The target surface covered by the binder consisted mainly of hydrophobic β-strands, bordered by helices and by loops carrying several acidic residues. The target was a Streptococcus protein annotated as a component of a ferrichrome ABC transporter.

Target sequence: MFEKRNRLYSSLSGGERQRVLLARALAQEPSLLLLDEPTNHLDIKYQLDLLTIVKNLQINVLAVLHDIQLACRYSDYLYLMKEGEIVYQGTPKETITPESLQAVYGVQSKVTWTEDQQAMIHYL

Starting binder sequence: MIETKTVNFEGRDLKLVAQKDDDGNYSDKALEIDVKSDEYRVYMVLYADGKNKRELLLKAALDILKR

Modelled complex:
């Protein structure tokens, strides 16, 4: 029993596994869905597929990501945290600036925005 | 296996609904909280250090509840 379950699940790609887990969480009909690094260890195609699904779910979602540009693309609201505290928050455009990236990540940057609200970050 | 756990965080009881994976780790968590909004939103947390991600999520969830 246990081995057969593990074999079936282990034969799925990382992206397929994440989609199975997402479907199970959605079956709970949550008022706020928490996703703990849902794109970790996924190839870029699966990351984009997953985040597109999340954006189109029409439910409240709260996710932790590491990729700044993906977070800007797929969120309506960002929390930028350092040392366990919210340091910046707002829309992606309000939150991701050269000042916030320096304060939180310690990196110098130039930030511009496309017409479709994608962040273009040039690290100096 | 789906588990429900009440966590008191910063003075509020939050109901976590999570599934344990085969390694005993929790994934795909859900909160049963009262989110007052006419619109559904995707909120994301970015962080610079290796702090406990559960606490970051819960802190952000509390901020969402204030809305």
């Amino acid at each position: 029993m246990f081995e057969k379950r593990n074999r079936l699940y282990s034969s799925l790609s990382g992206g397929e596994r994440q989609r199975v887990l997402l479907a199970r969480a959605l079956a709970q009909e949550p008022s706020l869905l928490l996703l703990d690094e849902p794109t970790n260890h996924l190839d870029i195609k699966y990351q984009l597929d997953l985040l597109t699904i999340v954006k189109n779910l029409q439910i409240n979602v709260l996710a932790v990501l590491h990729d700044i540009q993906l977070a800007c693309r797929y969120s309506d609201y960002l929390y930028l945290m350092k040392e366990g505290e919210i340091v910046y928050q707002g829309t992606p455009k309000e939150t991701i600036t050269p000042e916030s990236l320096q304060a939180v990540y310690g990196v110098q940057s130039k930030v511009t925005w496309t017409e479709d609200q994608q962040a273009m970050i040039h690290y100096l | 296996m789906i588990e429900t756990k009440t966590v008191n965080f910063e003075g509020r009881d939050l109901k976590l609904v999570a599934q344990k994976d085969d390694d005993g780790n929790y994934s795909d968590k859900a909160l049963e909280i009262d989110v007052k909004s006419d619109e559904y939103r995707v909120y994301m947390v970015l962080y610079a250090d290796g702090k406990n991600k559960r606490e970051l999520l819960l802190k952000a969830a509390l901020d969402i509840l204030k809305r």

This 67-residue minibinder had four strands and a helix, and its fourth strand lay between two target strands, pairing with both. All structures and effects on binding came from computer prediction, not from measurement. Each round mutated the running best, initially the starting design.

## Round 1: position 46

The complex between the target and the leucine 46 to alanine variant was predicted to be far weaker than with the running best. On the binder's fourth strand, Leu46 had packed against target Leu65, His66, Ile68, Ala71, Leu78 and Leu80. The variant could not be placed reliably, probably because a methyl group left this largely hydrophobic pocket unfilled. The leucine stayed.

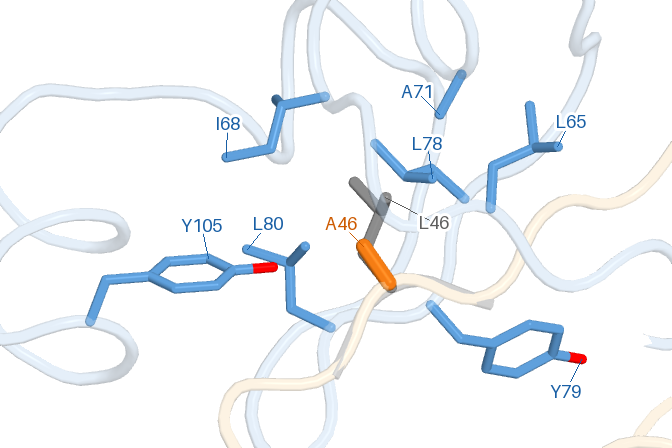
Leucine 46 to alanine near target Leu65, Ile68 and Leu80, with the old side chain gray, the new one orange and target residues blue. Here and below, any dashes link polar atoms that lie close in one sampled model; the text follows the consensus of the predictions, so the two can differ.

## Round 2: positions 19 and 53

Relative to the running best, glutamine 19 to tyrosine with lysine 53 to tyrosine seemed, in the model, to strongly disfavor complex formation. Binder Gln19, on the second strand, had only grazed target Leu21 and Arg24, whereas Lys53, on the helix, had formed a salt bridge with target Glu37. No dependable binding geometry emerged. Losing the charge pair may have mattered, but the mutations could not be judged separately, and both were dropped.

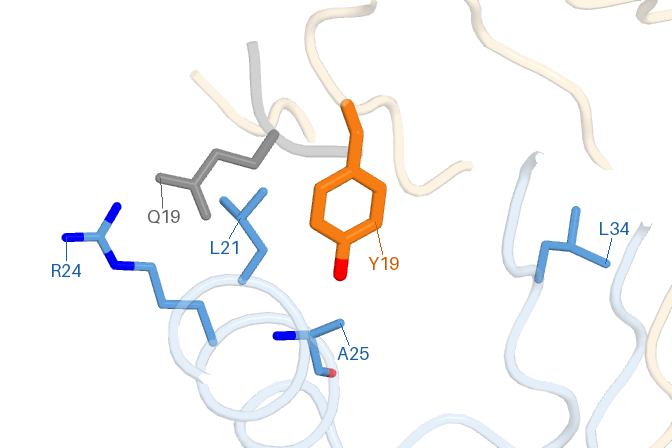
Glutamine 19 to tyrosine, overlaid on the earlier pose, near target Leu21, Arg24, Ala25 and Leu34.

## Round 3: positions 29 and 32

Once lysine 29 to glutamate and glutamate 32 to asparagine were introduced, the predicted interaction persisted essentially unaltered. Both sat on the binder's third strand. Glu29 lacked the backbone hydrogen bond that Lys29 had made with target Leu34, while Asn32, like Glu32, only brushed target Ser31. Neither original charge appeared essential, and the running best was unchanged.

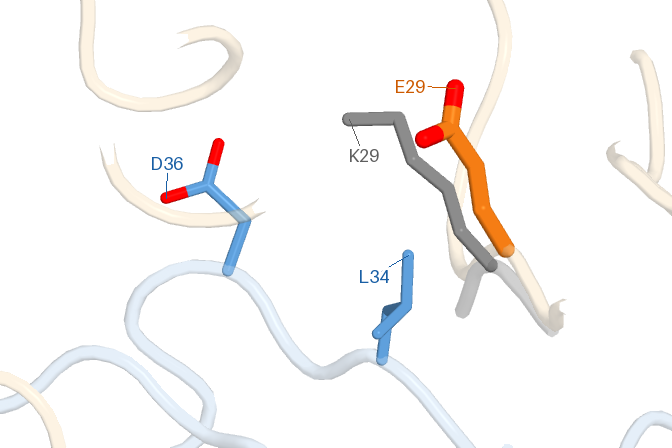
Lysine 29 to glutamate beside target Leu34 and Asp36.

## Round 4: positions 45 and 67

When valine 45 to isoleucine and arginine 67 to glutamine were introduced, the modelled complex was tighter. On the fourth strand, Ile45 kept the backbone bonds to target Ala63 and Leu65 and the packing on Val64 and Met81, and now reached Leu62 rather than Tyr79. At the binder's C-terminus, Gln67 hydrogen-bonded to target Tyr79, where arginine had engaged Tyr77.

Isoleucine adds a carbon while retaining the β-branching that suits strands, so it may have filled the space better, although the glutamine could also have contributed. This variant became the running best.

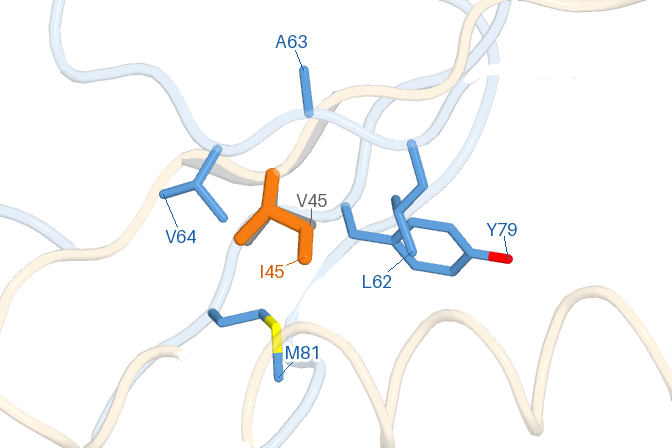
Valine 45 to isoleucine among target Leu62, Ala63, Val64, Tyr79 and Met81.

## Round 5: positions 30 and 31

The variant with alanine 30 to isoleucine and leucine 31 to isoleucine was expected to bind less tightly than the running best. On the third strand, Ile30 found new packing against target Leu21, Leu22, Ala25 and Leu35. However, Ile31 paired its backbone with target Leu34 instead of Leu32, and binder Lys29 lost its bond to Leu34. The strand had apparently slipped out of register, which may have outweighed the added packing. Neither mutation was kept.

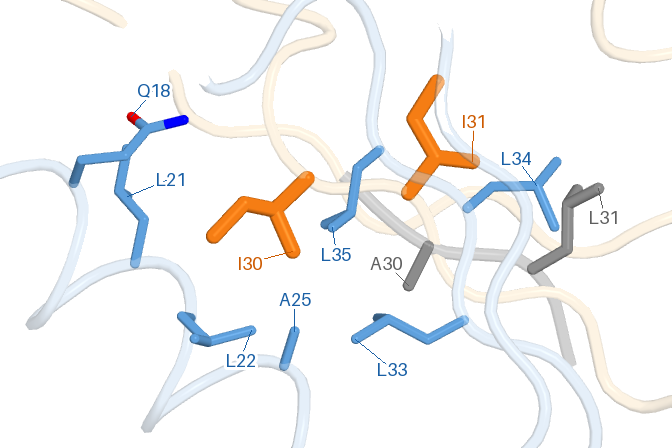
Alanine 30 and leucine 31 to isoleucine near target Leu21, Leu22, Ala25 and Leu34, with the old binder overlaid on the new pose.

## Round 6: positions 35 and 40

Valine 35 to leucine with tyrosine 40 to proline seemed, by prediction, to favor complex formation over the running best. Both lay in the loop before the binder's fourth strand, and their partners stayed the same: target Asn60 for position 35, and Gln58 and Ile59 for position 40. The contacts therefore explained little, though proline restricts the backbone and might have steadied the loop. Both mutations were carried forward.

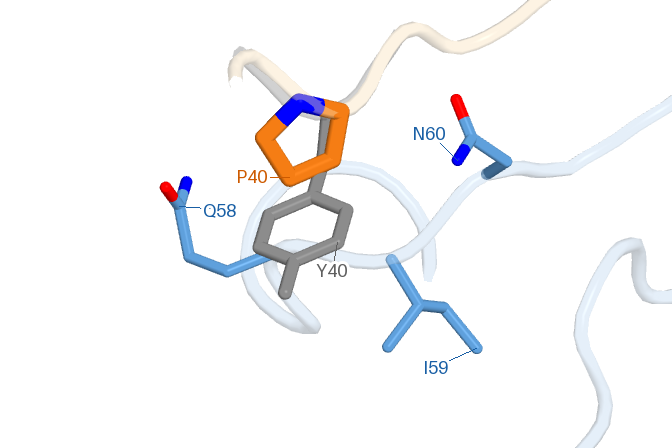
Tyrosine 40 to proline beside target Gln58, Ile59 and Asn60.

## Round 7: position 19

Once glutamine 19 to tyrosine was introduced alone, the computed interaction weakened. In the running best, this second-strand glutamine packed against target Arg24, whereas the tyrosine made only glancing contact. A rigid ring may have fitted there less well than a flexible side chain. The binder retained Gln19.

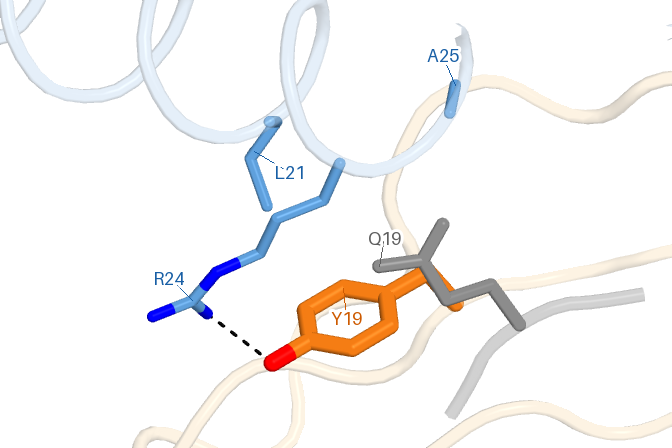
Glutamine 19 to tyrosine near target Leu21, Arg24 and Ala25.

## Round 8: positions 45 and 56

When isoleucine 45 to glutamine and leucine 56 to phenylalanine were introduced, the predicted complex was much weaker. Binder Ile45 had sat against target Leu62, Val64 and Met81, and Leu56, on the helix, against target Met81 and Gly84. The variant's placement was uncertain. Burying a polar amide or crowding the helix with a ring could each have been responsible, and both mutations were discarded.

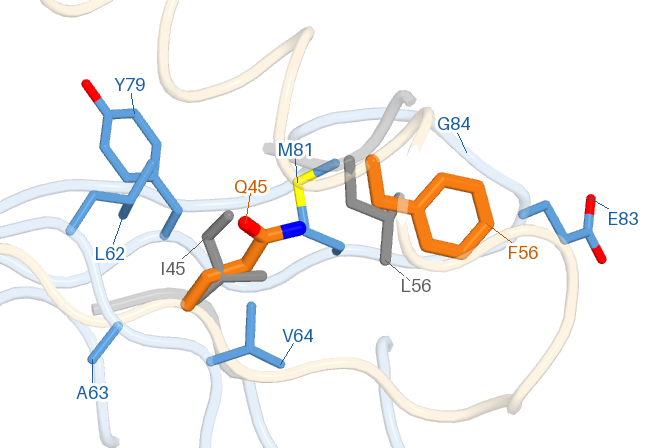
Isoleucine 45 to glutamine and leucine 56 to phenylalanine near target Leu62, Val64, Met81 and Gly84.

## Round 9: position 31

The leucine 31 to tyrosine variant was predicted to bind far less tightly than the running best. Binder Leu31 had packed on target Leu32 and Leu34 and paired its backbone with Leu32. Tyr31 engaged only Leu34, and binder Ile2 moved from target Gln28 to Val20, Leu21 and Arg24. As in round 5, this side of the binder seemed to have shifted, suggesting that leucine's shape helped hold the register. The tyrosine was not kept.

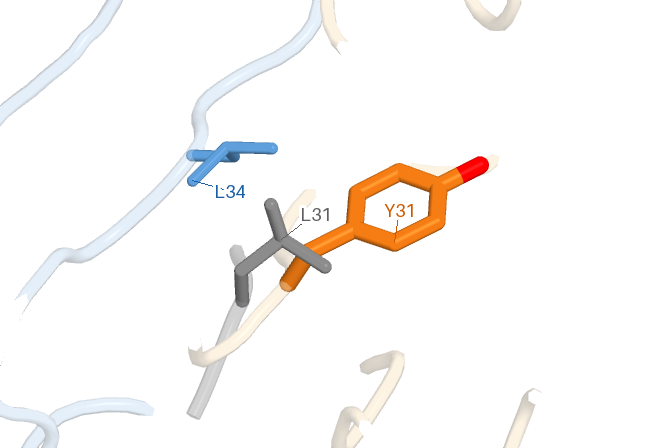
Leucine 31 to tyrosine beside target Leu34, with the old binder overlaid on the new pose.

## Round 10: position 56

Relative to the running best, leucine 56 to aspartate appeared in the model to disfavor complex formation strongly. Asp56 still touched target Met81 and Gly84 from the binder's helix, so the partners were the same but the chemistry was not. A carboxylate pressed against methionine gives up water without gaining a countercharge, which plausibly outweighed new hydrogen bonds elsewhere. Leu56 remained.

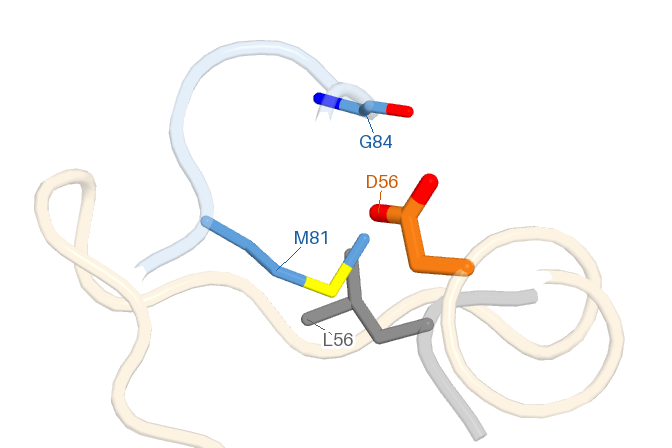
Leucine 56 to aspartate against target Met81 and Gly84.

## Round 11: positions 45 and 53

Once isoleucine 45 to phenylalanine and lysine 53 to arginine were introduced, the predicted interaction weakened sharply. No trustworthy arrangement of the complex was found. Phenylalanine may have been too large for the space binder Ile45 occupied against target Leu62, Val64 and Met81. Arginine preserved the charge that had paired with target Glu37, but could not be cleared of a role. Both were set aside.

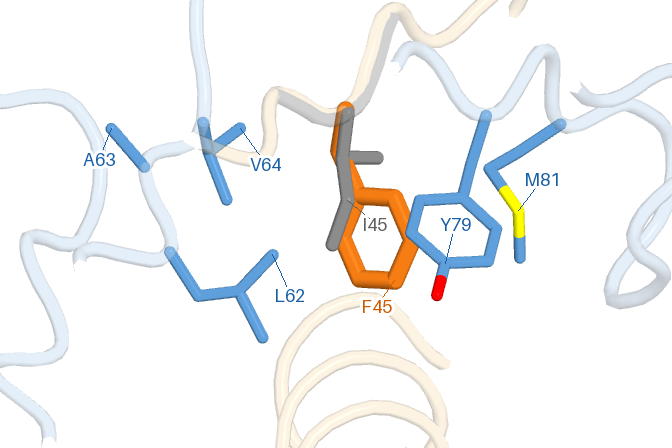
Isoleucine 45 to phenylalanine among target Leu62, Val64, Tyr79 and Met81.

## Round 12: positions 49 and 59

When aspartate 49 to asparagine and lysine 59 to glutamine were introduced, the computed complex was far weaker. Asp49, in the loop before the binder's helix, had hydrogen-bonded to the backbone of target Glu83. Lys59, on the helix, had formed a salt bridge with target Glu85 and packed on Met81 and Ile86. Neither neutral replacement held a stable contact, suggesting that one or both charges secured this edge. The running best stood.

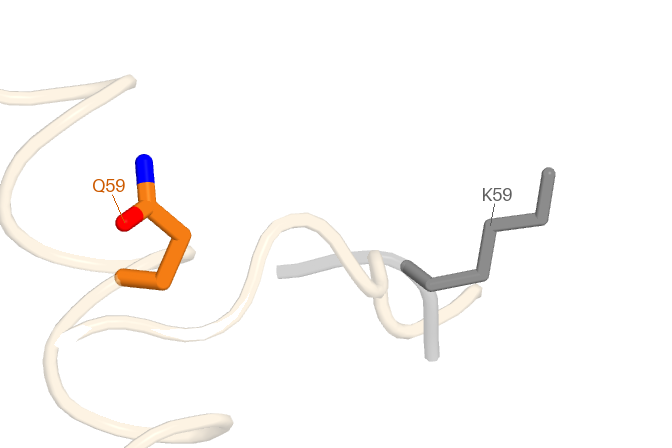
Lysine 59 to glutamine, with the old binder overlaid on the new pose and no target residue near enough to draw.

## Round 13: position 29

The complex between the target and the lysine 29 to leucine variant was predicted to be tighter than with the running best. Like the lysine, Leu29 packed on target Ala25 and paired its backbone with Leu34, while binder Val17 regained contact with target Gln28. Leucine probably suited this nonpolar patch better than either lysine or the glutamate of round 3. This variant became the running best.

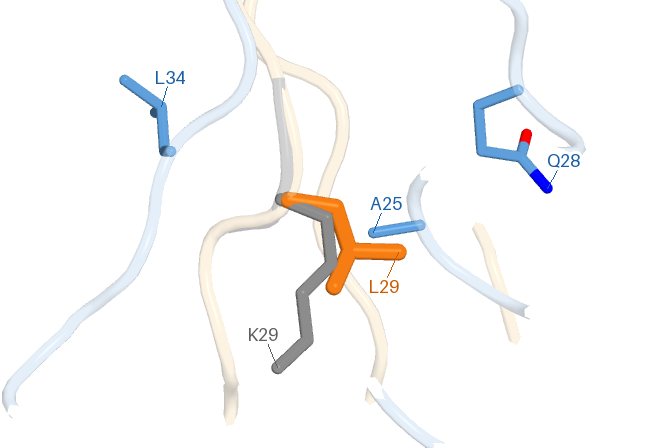
Lysine 29 to leucine near target Ala25, Gln28 and Leu34.

## Round 14: positions 43 and 64

Tyrosine 43 to phenylalanine with isoleucine 64 to leucine seemed to leave predicted complex formation about the same as for the running best. On the fourth strand, Phe43 kept the backbone pairing and the packing on target Leu62 and Tyr77, but lost Tyr79. On the helix, Leu64 kept target Tyr79 but lost Leu62. Similar hydrophobic shapes were apparently tolerated here, though they were not adopted.

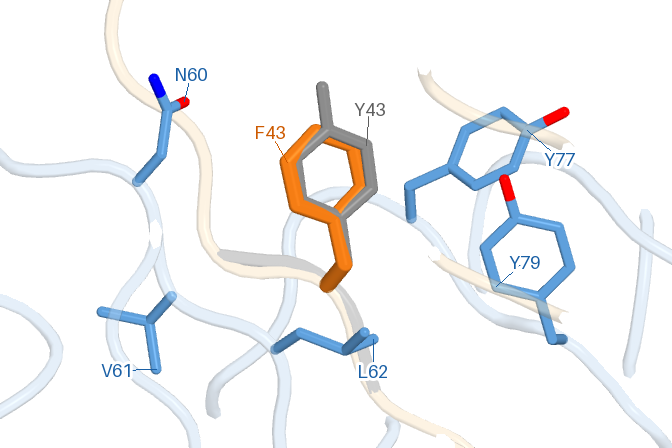
Tyrosine 43 to phenylalanine near target Leu62, Tyr77 and Tyr79.

## Round 15: positions 41 and 44

Once arginine 41 to leucine and methionine 44 to phenylalanine were introduced, the modelled interaction weakened. Both fourth-strand residues kept their backbone bonds. Leu41 packed on target Asp76 rather than Tyr77, and Phe44 added target Leu51 and Ala63 to methionine's partners. The ring may have crowded its pocket, or removing a positive charge near Asp76 may have been costly. The pair was dropped.

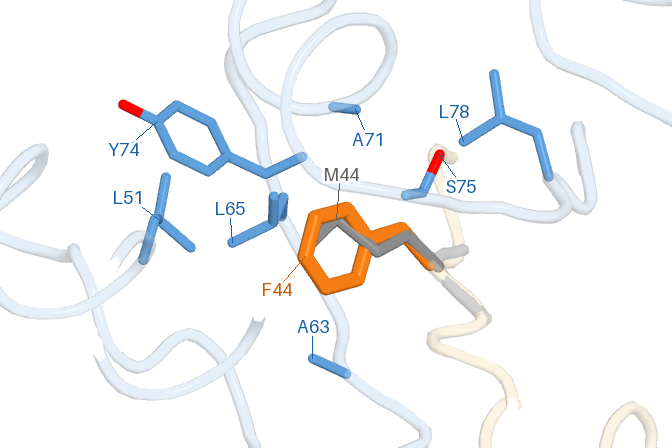
Methionine 44 to phenylalanine among target Leu51, Leu65, Ala71 and Tyr74.

## Round 16: positions 31 and 49

When leucine 31 to proline and aspartate 49 to glutamate were introduced, the complex was expected to be much weaker. Proline lacks a backbone NH, and binder Pro31 lost both pairing and packing with target Leu32. Binder Glu49 lost the hydrogen bond to the backbone of target Glu83 and brought its negative charge close to that residue's own. Either could have explained the result, and neither was retained.

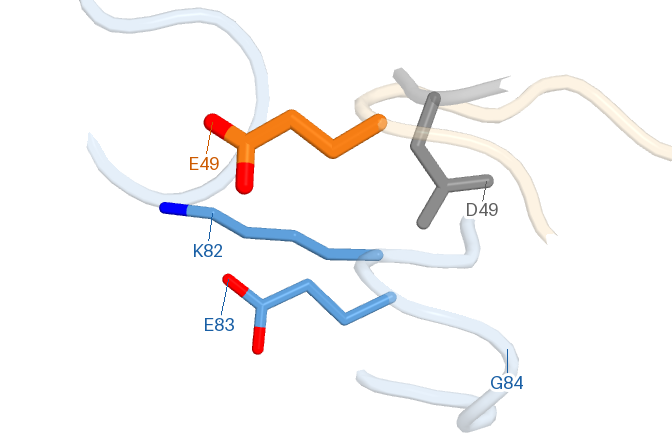
Aspartate 49 to glutamate beside target Lys82, Glu83 and Gly84.

## Round 17: positions 2 and 60

The variant with isoleucine 2 to serine and alanine 60 to tryptophan was predicted to bind far less tightly than the running best. Ile2, on the binder's first strand, had touched target Gln28, and Ala60, on the helix, had nestled against target Leu62 and Tyr79. The variant had no well-defined position on the target. Tryptophan probably lacked room, though the serine may have contributed. Both were discarded.

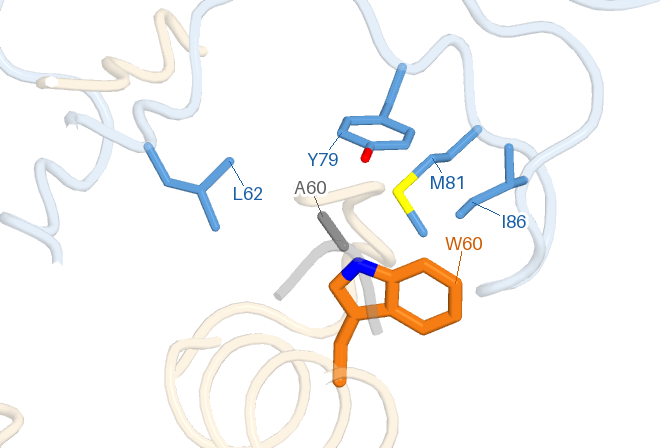
Alanine 60 to tryptophan, overlaid on the earlier pose, near target Leu62, Tyr79, Met81 and Ile86.

## Round 18: positions 32 and 53

Relative to the running best, glutamate 32 to serine with lysine 53 to arginine seemed, in the prediction, to strongly disfavor complex formation. Binder position 32 remained marginal to the interface. Binder Arg53 kept the salt bridges to target Asp36 and Glu37 but lost lysine's packing on Val64, and binder Val42 and Tyr43 also lost some packing. These modest changes did not clearly account for so large an effect. Neither mutation was carried forward.

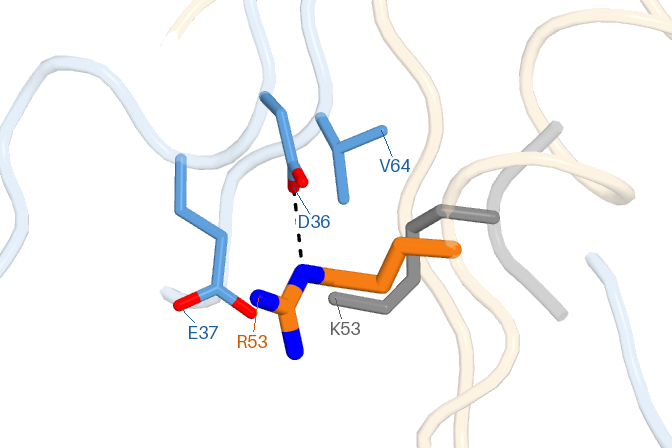
Lysine 53 to arginine near target Asp36, Glu37 and Val64.

## What the target asked of a binder

The best design overall came from round 13 and was predicted to bind far better than the starting design. It carried Leu29, Leu35, Pro40, Ile45 and Gln67.

Final binder sequence: MIETKTVNFEGRDLKLVAQKDDDGNYSDLALEIDLKSDEPRVYMILYADGKNKRELLLKAALDILKQ

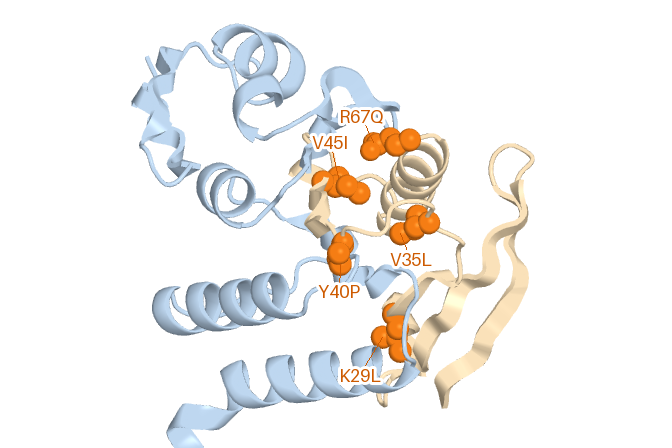
The final complex, with the target pale blue, the binder pale orange and side chains that differ from the start as orange spheres.

The predictions favored an interface built on binder residues 41 to 48, paired with target Val61 to Leu65 on one side and Asp76 to Met81 on the other. Along this strand, they favored a pocket-filling leucine at 46, a medium-sized branched side chain at 45 and methionine at 44, and accepted tyrosine or phenylalanine at 43. On the binder's third strand, they favored leucines at 29 and 31, in register with target Leu34 and Leu32 respectively.

On the binder's helix, the predictions favored leucine at 56 against target Met81. With less certainty, since these were only changed in pairs, they favored alanine at 60, lysines at 53 and 59 facing the target's acidic loops, and aspartate at 49 in the preceding loop. Proline at 40 and glutamine at 67 belonged to favorable pairs but were never assessed alone.

The changes to avoid, according to the predictions, were shrinking Leu46, placing a negative charge at 56, putting tyrosine at 19, shifting the third strand's register and, more tentatively, forcing large rings into the snug positions 44, 45 and 60.